# Interface substitutions in a nanobody against a Pseudomonas spore coat protein U domain

A tryptophan, accompanied by a tyrosine and arginines on the strands of the site, distinguished this surface of a Pseudomonas spore coat protein U domain-containing protein. All structures and binding effects described here came from computation rather than measurement.

Target sequence: MKTFFALSLTSLILATGEASAACTNITNTYSGTVPANSYVIAQGPFTVTGANGCRQANISSTIAPIGAGAPPKLFIDRLTGSAWTEVSGGTGRTASALGQLGTYRVRHVNNLNVSRQYSGTTRYGK

Starting nanobody sequence: QLQLVETGGGLVKPGGSLRLSCVVSGFLLNKYIMAWVRQAPGKELEWVSTIDRSGTNTYYEDSVRGRFTISTDNAKNTLYLQMSSLKPEDTAVYYCARERYDSSRRLYLLDPWGQGTQVTVSS

The two are predicted to dock like this:
């Protein structure tokens, strides 16, 4: 009795449709004010995990002034242990991060003695 | 000097509610971004929720969004976490923490923390 019972093996492979989570691209636009000599969290924190099909964090952010002058400084941070570690930013009107899964945020910093208004856009997969 | 004291933990059944309190002394909580974090046995620290200095912008980790609410009472210098629809996976020690800038390391730390309050969700 050496009859082949290989029937179940082929059909099992077809049932594993991992069409589930592509890392969903989220785009948020916003505006706000950073008080004098202070900072705000403009986006997040938000967590990028593998549960949603994301293989890595892919974050981009832009900032523009409302009114005259330069906008606040723009940073992207990642939570590492008990600390927010800057992973991008500090120059210009754009920042981006491509890296490890984890918890991220967008931070705007105003080192001037007057409040500054801004608008911005952040894109990230999660 | 600086003190954060968490209370309000305990044993609850799934679906139950708890309100955690964090009484702060030595600094004004409305001068800092404040957070709740948690740690389950053998797990890394997990961020749960954040509230900004104004008390109006609140943020939540996806698994707790819609079930947990962070808030402050500035007159009592107290931070709260209202937890509802609790699940076994919410079992952890919960800490409140202040975010501060560390100029020597040029980064933002969660410092100080309280000693934590145990939340156990078990049938």
């Amino acid at each position: 009795m050496k009859t082949f019972f290989a029937l179940s093996l082929t059909s099992l492979i077809l049932a594993t449709g991992e069409a589930s989570a592509a890392c969903t691209n989220i785009t948020n636009t916003y505006s706000g004010t950073v008080p004098a000599n202070s900072y705000v969290i403009a986006q997040g924190p938000f967590t990028v995990t593998g549960a949603n099909g994301c293989r890595q964090a892919n974050i981009s952010s832009t900032i523009a002034p409302i009114g005259a002058g330069a906008p606040p400084k723009l940073f992207i941070d990642r939570l590492t242990g008990s600390a927010w570690t800057e992973v991008s930013g500090g120059t210009g009107r754009t920042a981006s991060a491509l890296g490890q899964l984890g918890t991220y945020r967008v931070r705007h910093v105003n080192n001037l003695n007057v409040s500054r208004q801004y608008s911005g856009t952040t894109r990230y997969g999660k | 000097q600086l003190q954060l004291v968490e209370t309000g933990g305990g044993l609850v059944k799934p679906g139950g509610s708890l309100r955690l309190s964090c009484v702060v002394s030595g600094f004004l909580l409305n001068k800092y971004i404040m957070a709740w974090v948690r740690q389950a046995p053998g797990k890394e620290l997990e961020w749960v929720s954040t509230i900004d200095r104004s008390g109006t912008n609140t943020y939540y980790e996806d698994s707790v969004r819609g079930r947990f609410t962070i808030s402050t009472d500035n007159a009592k210098n107290t931070l709260y976490l209202q937890m509802s629809s609790l699940k076994p996976e919410d079992t952890a020690v919960y800490y409140c923490a202040r975010e501060r800038y560390d100029s020597s390391r040029r980064l933002y730390l969660l410092d100080p923390w309280g000693q934590g309050t145990q939340v156990t969700v078990s049938s």

Numbering ran sequentially along each chain, not by an antibody scheme. All substitutions were made in the binder, and each design was compared with the template, the best design up to that point.

## p.Tyr59Gln and p.Leu110Gln

Tyr59 (CDR2) hydrogen-bonded to the target's Ile41 backbone and rested against Gly44 and Pro45, while Leu110 (CDR3) lay against target Ser82, their backbones hydrogen-bonded. With these substitutions, predicted affinity fell sharply. The binder shifted and both glutamines only grazed the target, suggesting lost packing at either or both positions.

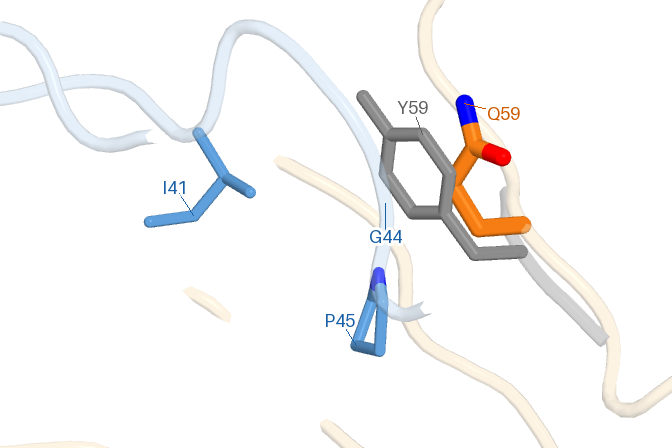
p.Tyr59Gln, with the old side chain gray, the new one orange, and target Ile41, Gly44 and Pro45 blue. In every panel, a dashed line is a polar contact in that particular model; some don't hold up in repeat predictions, and the text doesn't count them.

## p.Arg53Leu, p.Tyr108Met and p.Leu109Ile

Arg53 (CDR2) hydrogen-bonded to the target's Tyr39 backbone. In CDR3, Leu109 touched target Ala83, and Tyr108 nestled against target Tyr39, Trp84 and Arg107, hydrogen-bonding to Arg107 and the Trp84 backbone. When these substitutions were introduced, modelled affinity dropped steeply. No reliable complex emerged, leaving the responsible change unidentified.

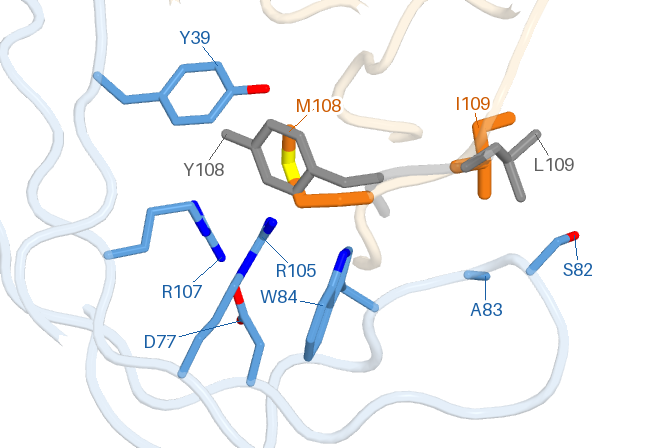
p.Tyr108Met and p.Leu109Ile with target Tyr39, Ala83, Trp84 and Arg107.

## p.Thr50Asp, p.Glu99Gln and p.Leu107Lys

Thr50 (CDR2) brushed target Pro45, and Leu107 (CDR3) touched target Ala83. Glu99 (CDR3) formed a salt bridge with target Arg105 and hydrogen bonds with Tyr39 and Trp84. This design was flagged for a large predicted affinity loss. Its placement was uncertain, and removal of the charge facing Arg105 was one possible cause.

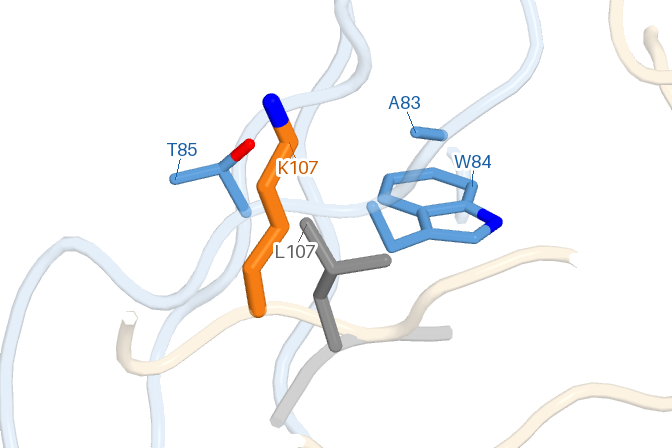
p.Leu107Lys with target Ala83, Trp84 and Thr85.

## p.Tyr108Phe

Tyr108 offered the target both an aromatic ring and a hydrogen bond to Arg107. The computed outcome of removing its hydroxyl was a loss of engagement. Phenylalanine kept the packing and backbone pairing, but the Arg107 bond disappeared, as did that between binder Glu99 and target Trp84. The hydroxyl therefore appeared to contribute.

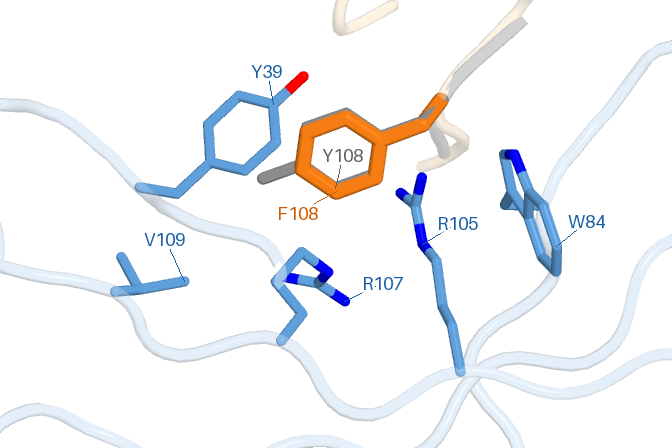
p.Tyr108Phe with target Tyr39, Trp84 and Arg107.

## p.Tyr108Trp

The Tyr108 ring sat among target Tyr39, Trp84 and Arg107. With tryptophan there, predicted affinity fell greatly. The binder could not be placed reliably, perhaps because the larger ring did not fit.

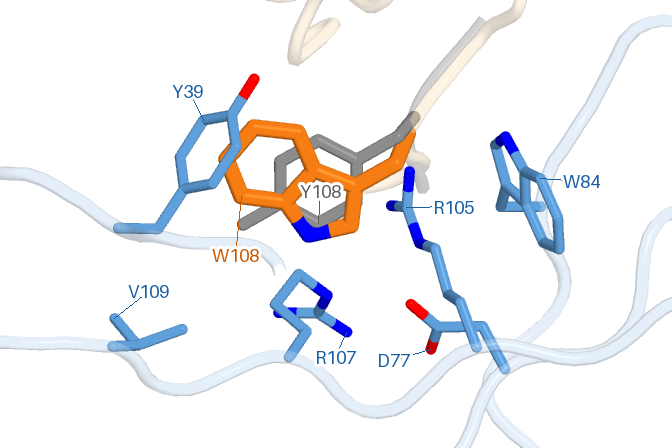
p.Tyr108Trp with target Tyr39, Trp84 and Arg107.

## p.Arg53Asp, p.Tyr59Asn and p.Glu99Asp

Arg53 and Tyr59 bonded to the target backbone at Tyr39 and Ile41, respectively, and Glu99 paired with target Arg105. When all three were replaced, predicted affinity rose, and this design became the template.

Asp53 made no persistent contact, and Asn59 hydrogen-bonded to the target's Gly44 backbone. Asp99 retained glutamate's interactions, while its backbone and that of binder Arg100 gained hydrogen bonds to target Tyr39. The shorter acid may have drawn CDR3 closer, although the individual contributions were not separated.

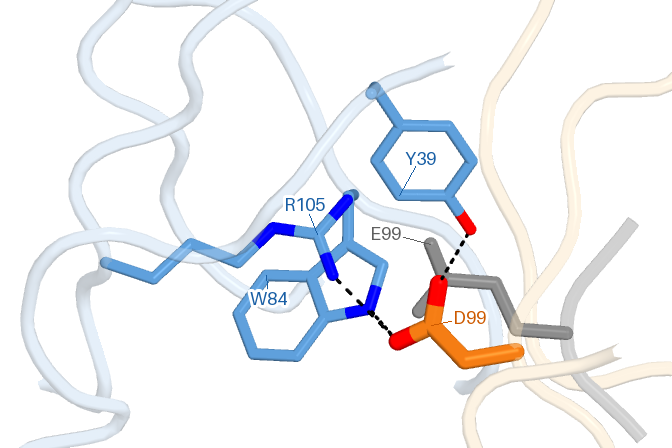
p.Glu99Asp with target Tyr39, Trp84 and Arg105.

## p.Tyr108Leu

In the new template, Tyr108 still contacted target Tyr39, Trp84 and Arg107. Leucine drew a flag for a severe loss of modelled affinity. No dependable arrangement was found, suggesting that hydrophobicity could not substitute for a flat ring.

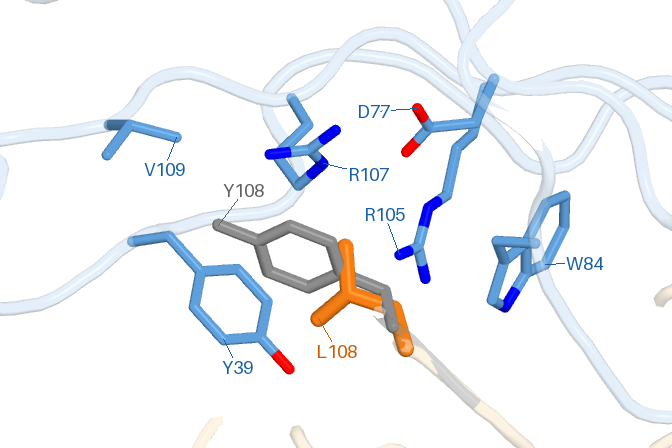
p.Tyr108Leu with target Tyr39, Trp84 and Arg107.

## p.Asp99Glu and p.Tyr108Asp

Asp99 and Tyr108 both engaged target Tyr39 and Trp84. The predicted outcome of replacing them was a major loss of engagement. The binding geometry was unresolved; despite the nearby target arginines, an acid at 108 probably could not compensate for the missing ring.

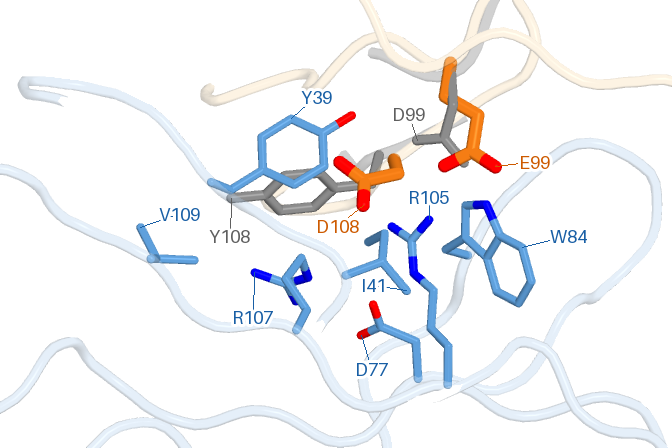
p.Tyr108Asp and p.Asp99Glu, laid onto the earlier design's pose, with target Tyr39, Trp84, Arg105 and Arg107.

## p.Asp111Thr

Asp111 (CDR3) had no lasting contact with the target. With threonine there, predicted affinity rose, and the substitution was carried forward. Thr111 likewise made no stable contact, but binder Leu110 now reached target Leu79, suggesting an indirect effect on the loop. Binder Arg65 also approached the like-charged target Lys126.

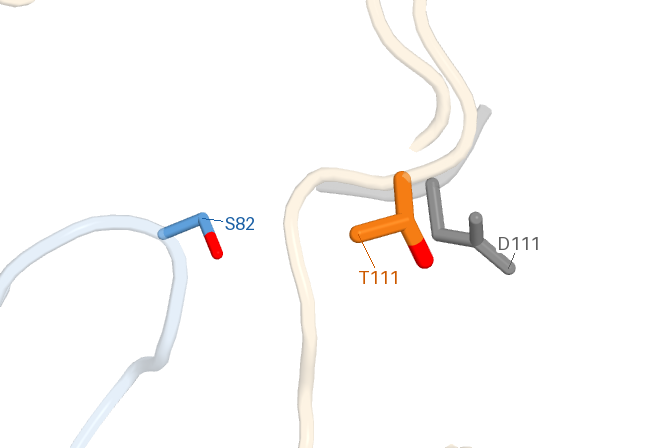
p.Asp111Thr with target Ser82.

## p.Asp99Asn

Asp99 hydrogen-bonded to target Tyr39 and Trp84 and formed the Arg105 salt bridge. When asparagine took its place, computed affinity dropped steeply. No trustworthy complex remained. Because asparagine is similar in size but neutral, the result pointed to a need for negative charge.

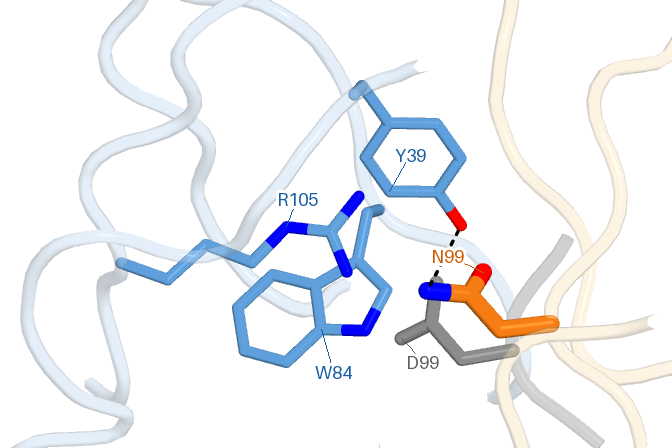
p.Asp99Asn with target Tyr39, Trp84 and Arg105.

## p.Asn59Tyr and p.Asp99Glu

Asn59 now bonded to the target backbone at Gly44 and Pro45, while Asp99 engaged target Tyr39, Trp84 and Arg105. Restoring both starting residues was flagged for a large predicted affinity loss. Tyr59 merely skimmed the target. Glu99 kept the salt bridge but not the Trp84 bond, and the binder's backbone bonds to Tyr39 vanished. Charge alone seemed insufficient to preserve this network.

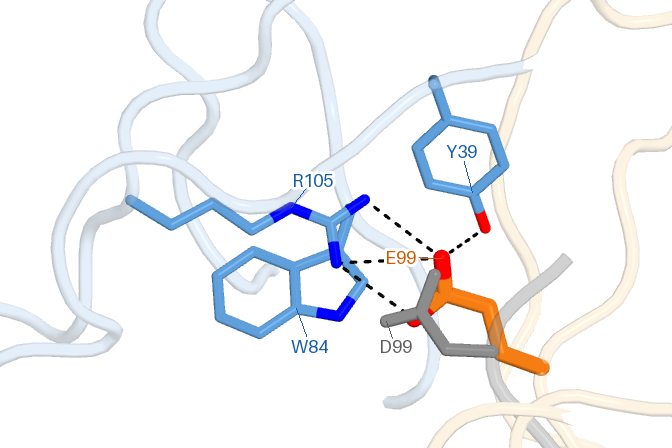
p.Asp99Glu with target Tyr39, Trp84 and Arg105.

## p.Ile33Tyr and p.Asp53Pro

Ile33 (CDR1) lay against target Tyr39 and Ile41, whereas Asp53 had no consistent partner. The modelled outcome for engagement was an improvement, and both substitutions entered the template.

Tyr33 extended the packing to target Val40 and hydrogen-bonded to the Ile41 backbone, while binder Leu110 regained packing against target Ser82. These contacts may have outweighed the bonds to Tyr39 lost by the binder's Asp99 side chain and Arg100 backbone. Pro53 found no regular partner, but could have helped through loop shape.

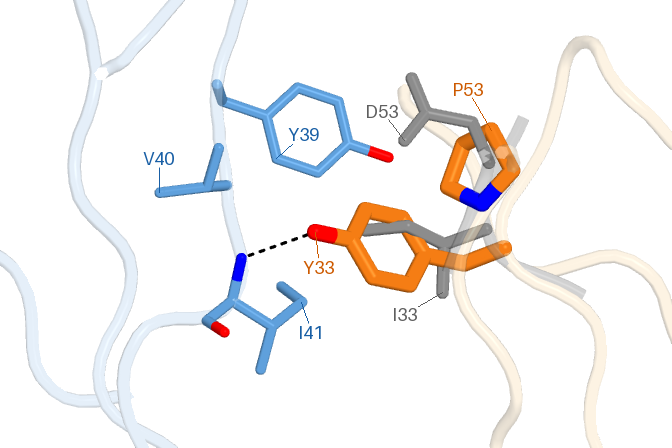
p.Ile33Tyr and p.Asp53Pro with target Tyr39, Val40 and Ile41.

## p.Tyr33Val and p.Leu110Ser

Tyr33 covered target Tyr39 through Ile41, and Leu110 touched target Leu79 and Ser82. With these substitutions, predicted affinity fell sharply. The binder shifted, Val33 reached only Tyr39, and Ser110 kept only its backbone bond. New contacts elsewhere apparently did not offset the lost packing.

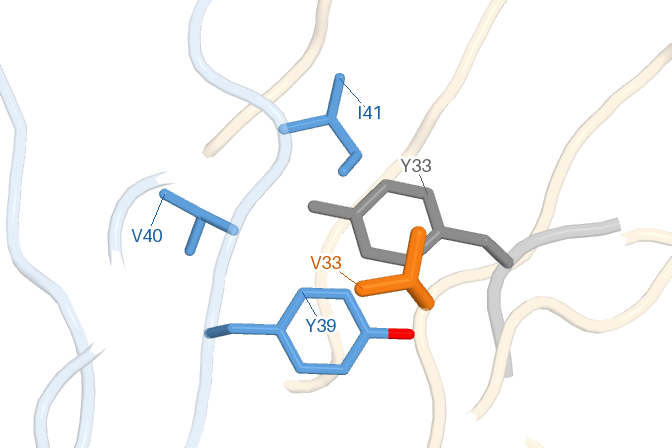
p.Tyr33Val with target Tyr39, Val40 and Ile41.

## p.Tyr33Trp, p.Asp99Lys and p.Tyr108Gln

Tyr33, Asp99 and Tyr108 all contacted target Tyr39. When they were replaced together, expected affinity fell greatly. The complex was poorly defined. Lysine plausibly repelled target Arg105, although either ring substitution could also have contributed.

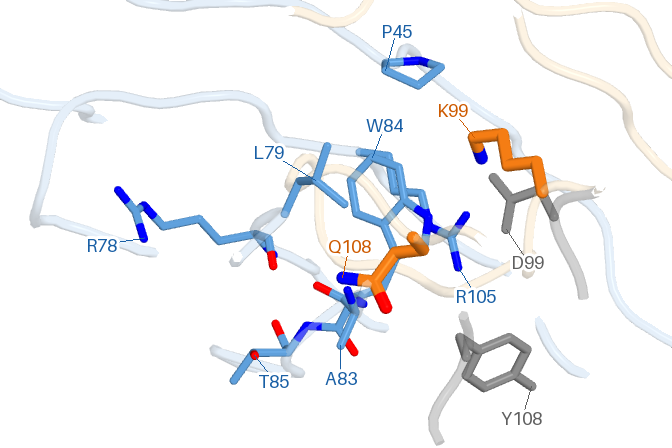
p.Tyr108Gln and p.Asp99Lys, laid onto the earlier design's pose, with target Ala83, Trp84 and Arg105.

## p.Tyr33Gly and p.Asp99Pro

Tyr33 bonded to the target's Ile41 backbone, and Asp99 paired with target Arg105. The prediction flagged a severe affinity loss. No credible binding mode emerged, probably because glycine offered no side chain and proline neither a charge nor a backbone hydrogen-bond donor.

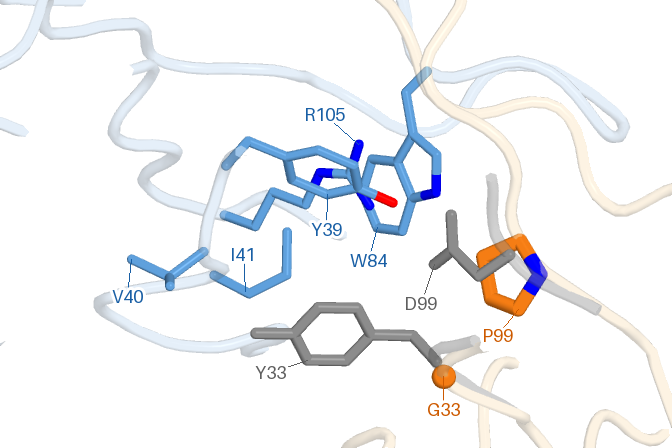
p.Tyr33Gly and p.Asp99Pro, laid onto the earlier design's pose, with target Tyr39, Ile41 and Arg105.

## p.Tyr33Pro and p.Asn59Tyr

Tyr33 lay along the target strand carrying Ile41, and Asn59 bonded to target Gly44 and Pro45. The predicted outcome of this pair was a loss of engagement. Pro33 touched only Ile41, and Tyr59 leaned on target Gln43 and Gly44. Neither hydrogen-bonded to the target backbone, a likely reason for the decline.

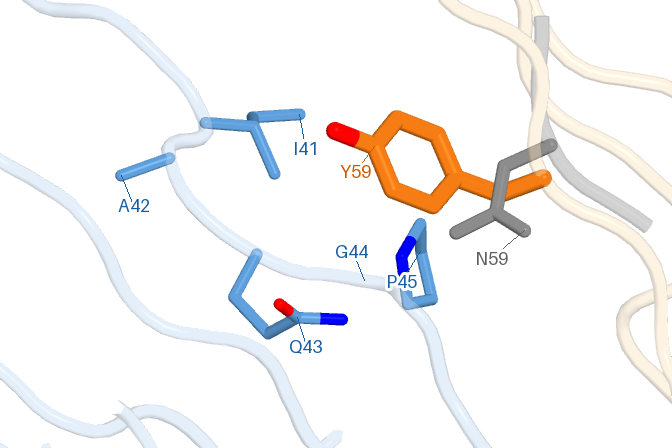
p.Asn59Tyr with target Gln43, Gly44 and Pro45.

## p.Ile33Tyr, p.Arg53Pro, p.Tyr59Asn, p.Glu99Asp and p.Asp111Thr

The best design carried these substitutions. Its interface was modelled with confidence, and its predicted binding far exceeded that of the starting nanobody.

Final sequence: QLQLVETGGGLVKPGGSLRLSCVVSGFLLNKYYMAWVRQAPGKELEWVSTIDPSGTNTNYEDSVRGRFTISTDNAKNTLYLQMSSLKPEDTAVYYCARDRYDSSRRLYLLTPWGQGTQVTVSS

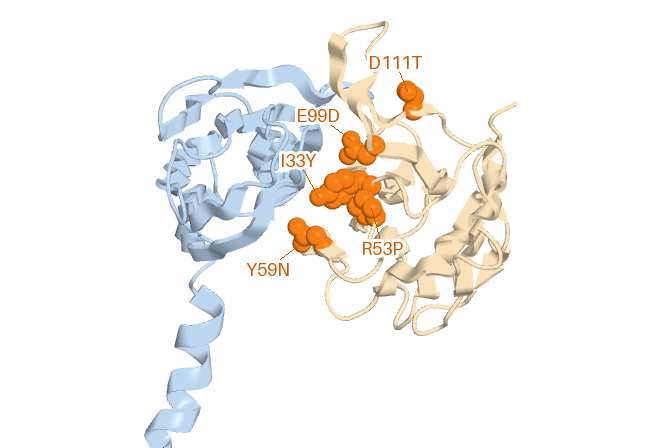
The final complex, with the target pale blue, the binder pale orange, and side chains differing from the start as orange spheres.

The predictions favored a binder with a short acid, Asp99, facing target Arg105 and Trp84, and with Tyr108 offering both ring and hydroxyl among target Tyr39, Trp84 and Arg107. On evidence from combined substitutions, they also favored Tyr33 along the target's Tyr39–Ile41 strand, a small hydrogen-bonding Asn59 beside its Gly44–Pro45 loop, and a hydrophobic Leu110 against its Leu79 and Ser82. Threonine was preferred to aspartate at 111 without direct contact. Framework Trp47 and Trp113 supplied packing, and Asp62 a salt bridge to target Lys126, but these were never varied.

The predictions disfavored removing the negative charge at 99 and every replacement tried at 108. Designs with smaller residues in place of Tyr33, or polar residues at 110, also fared poorly.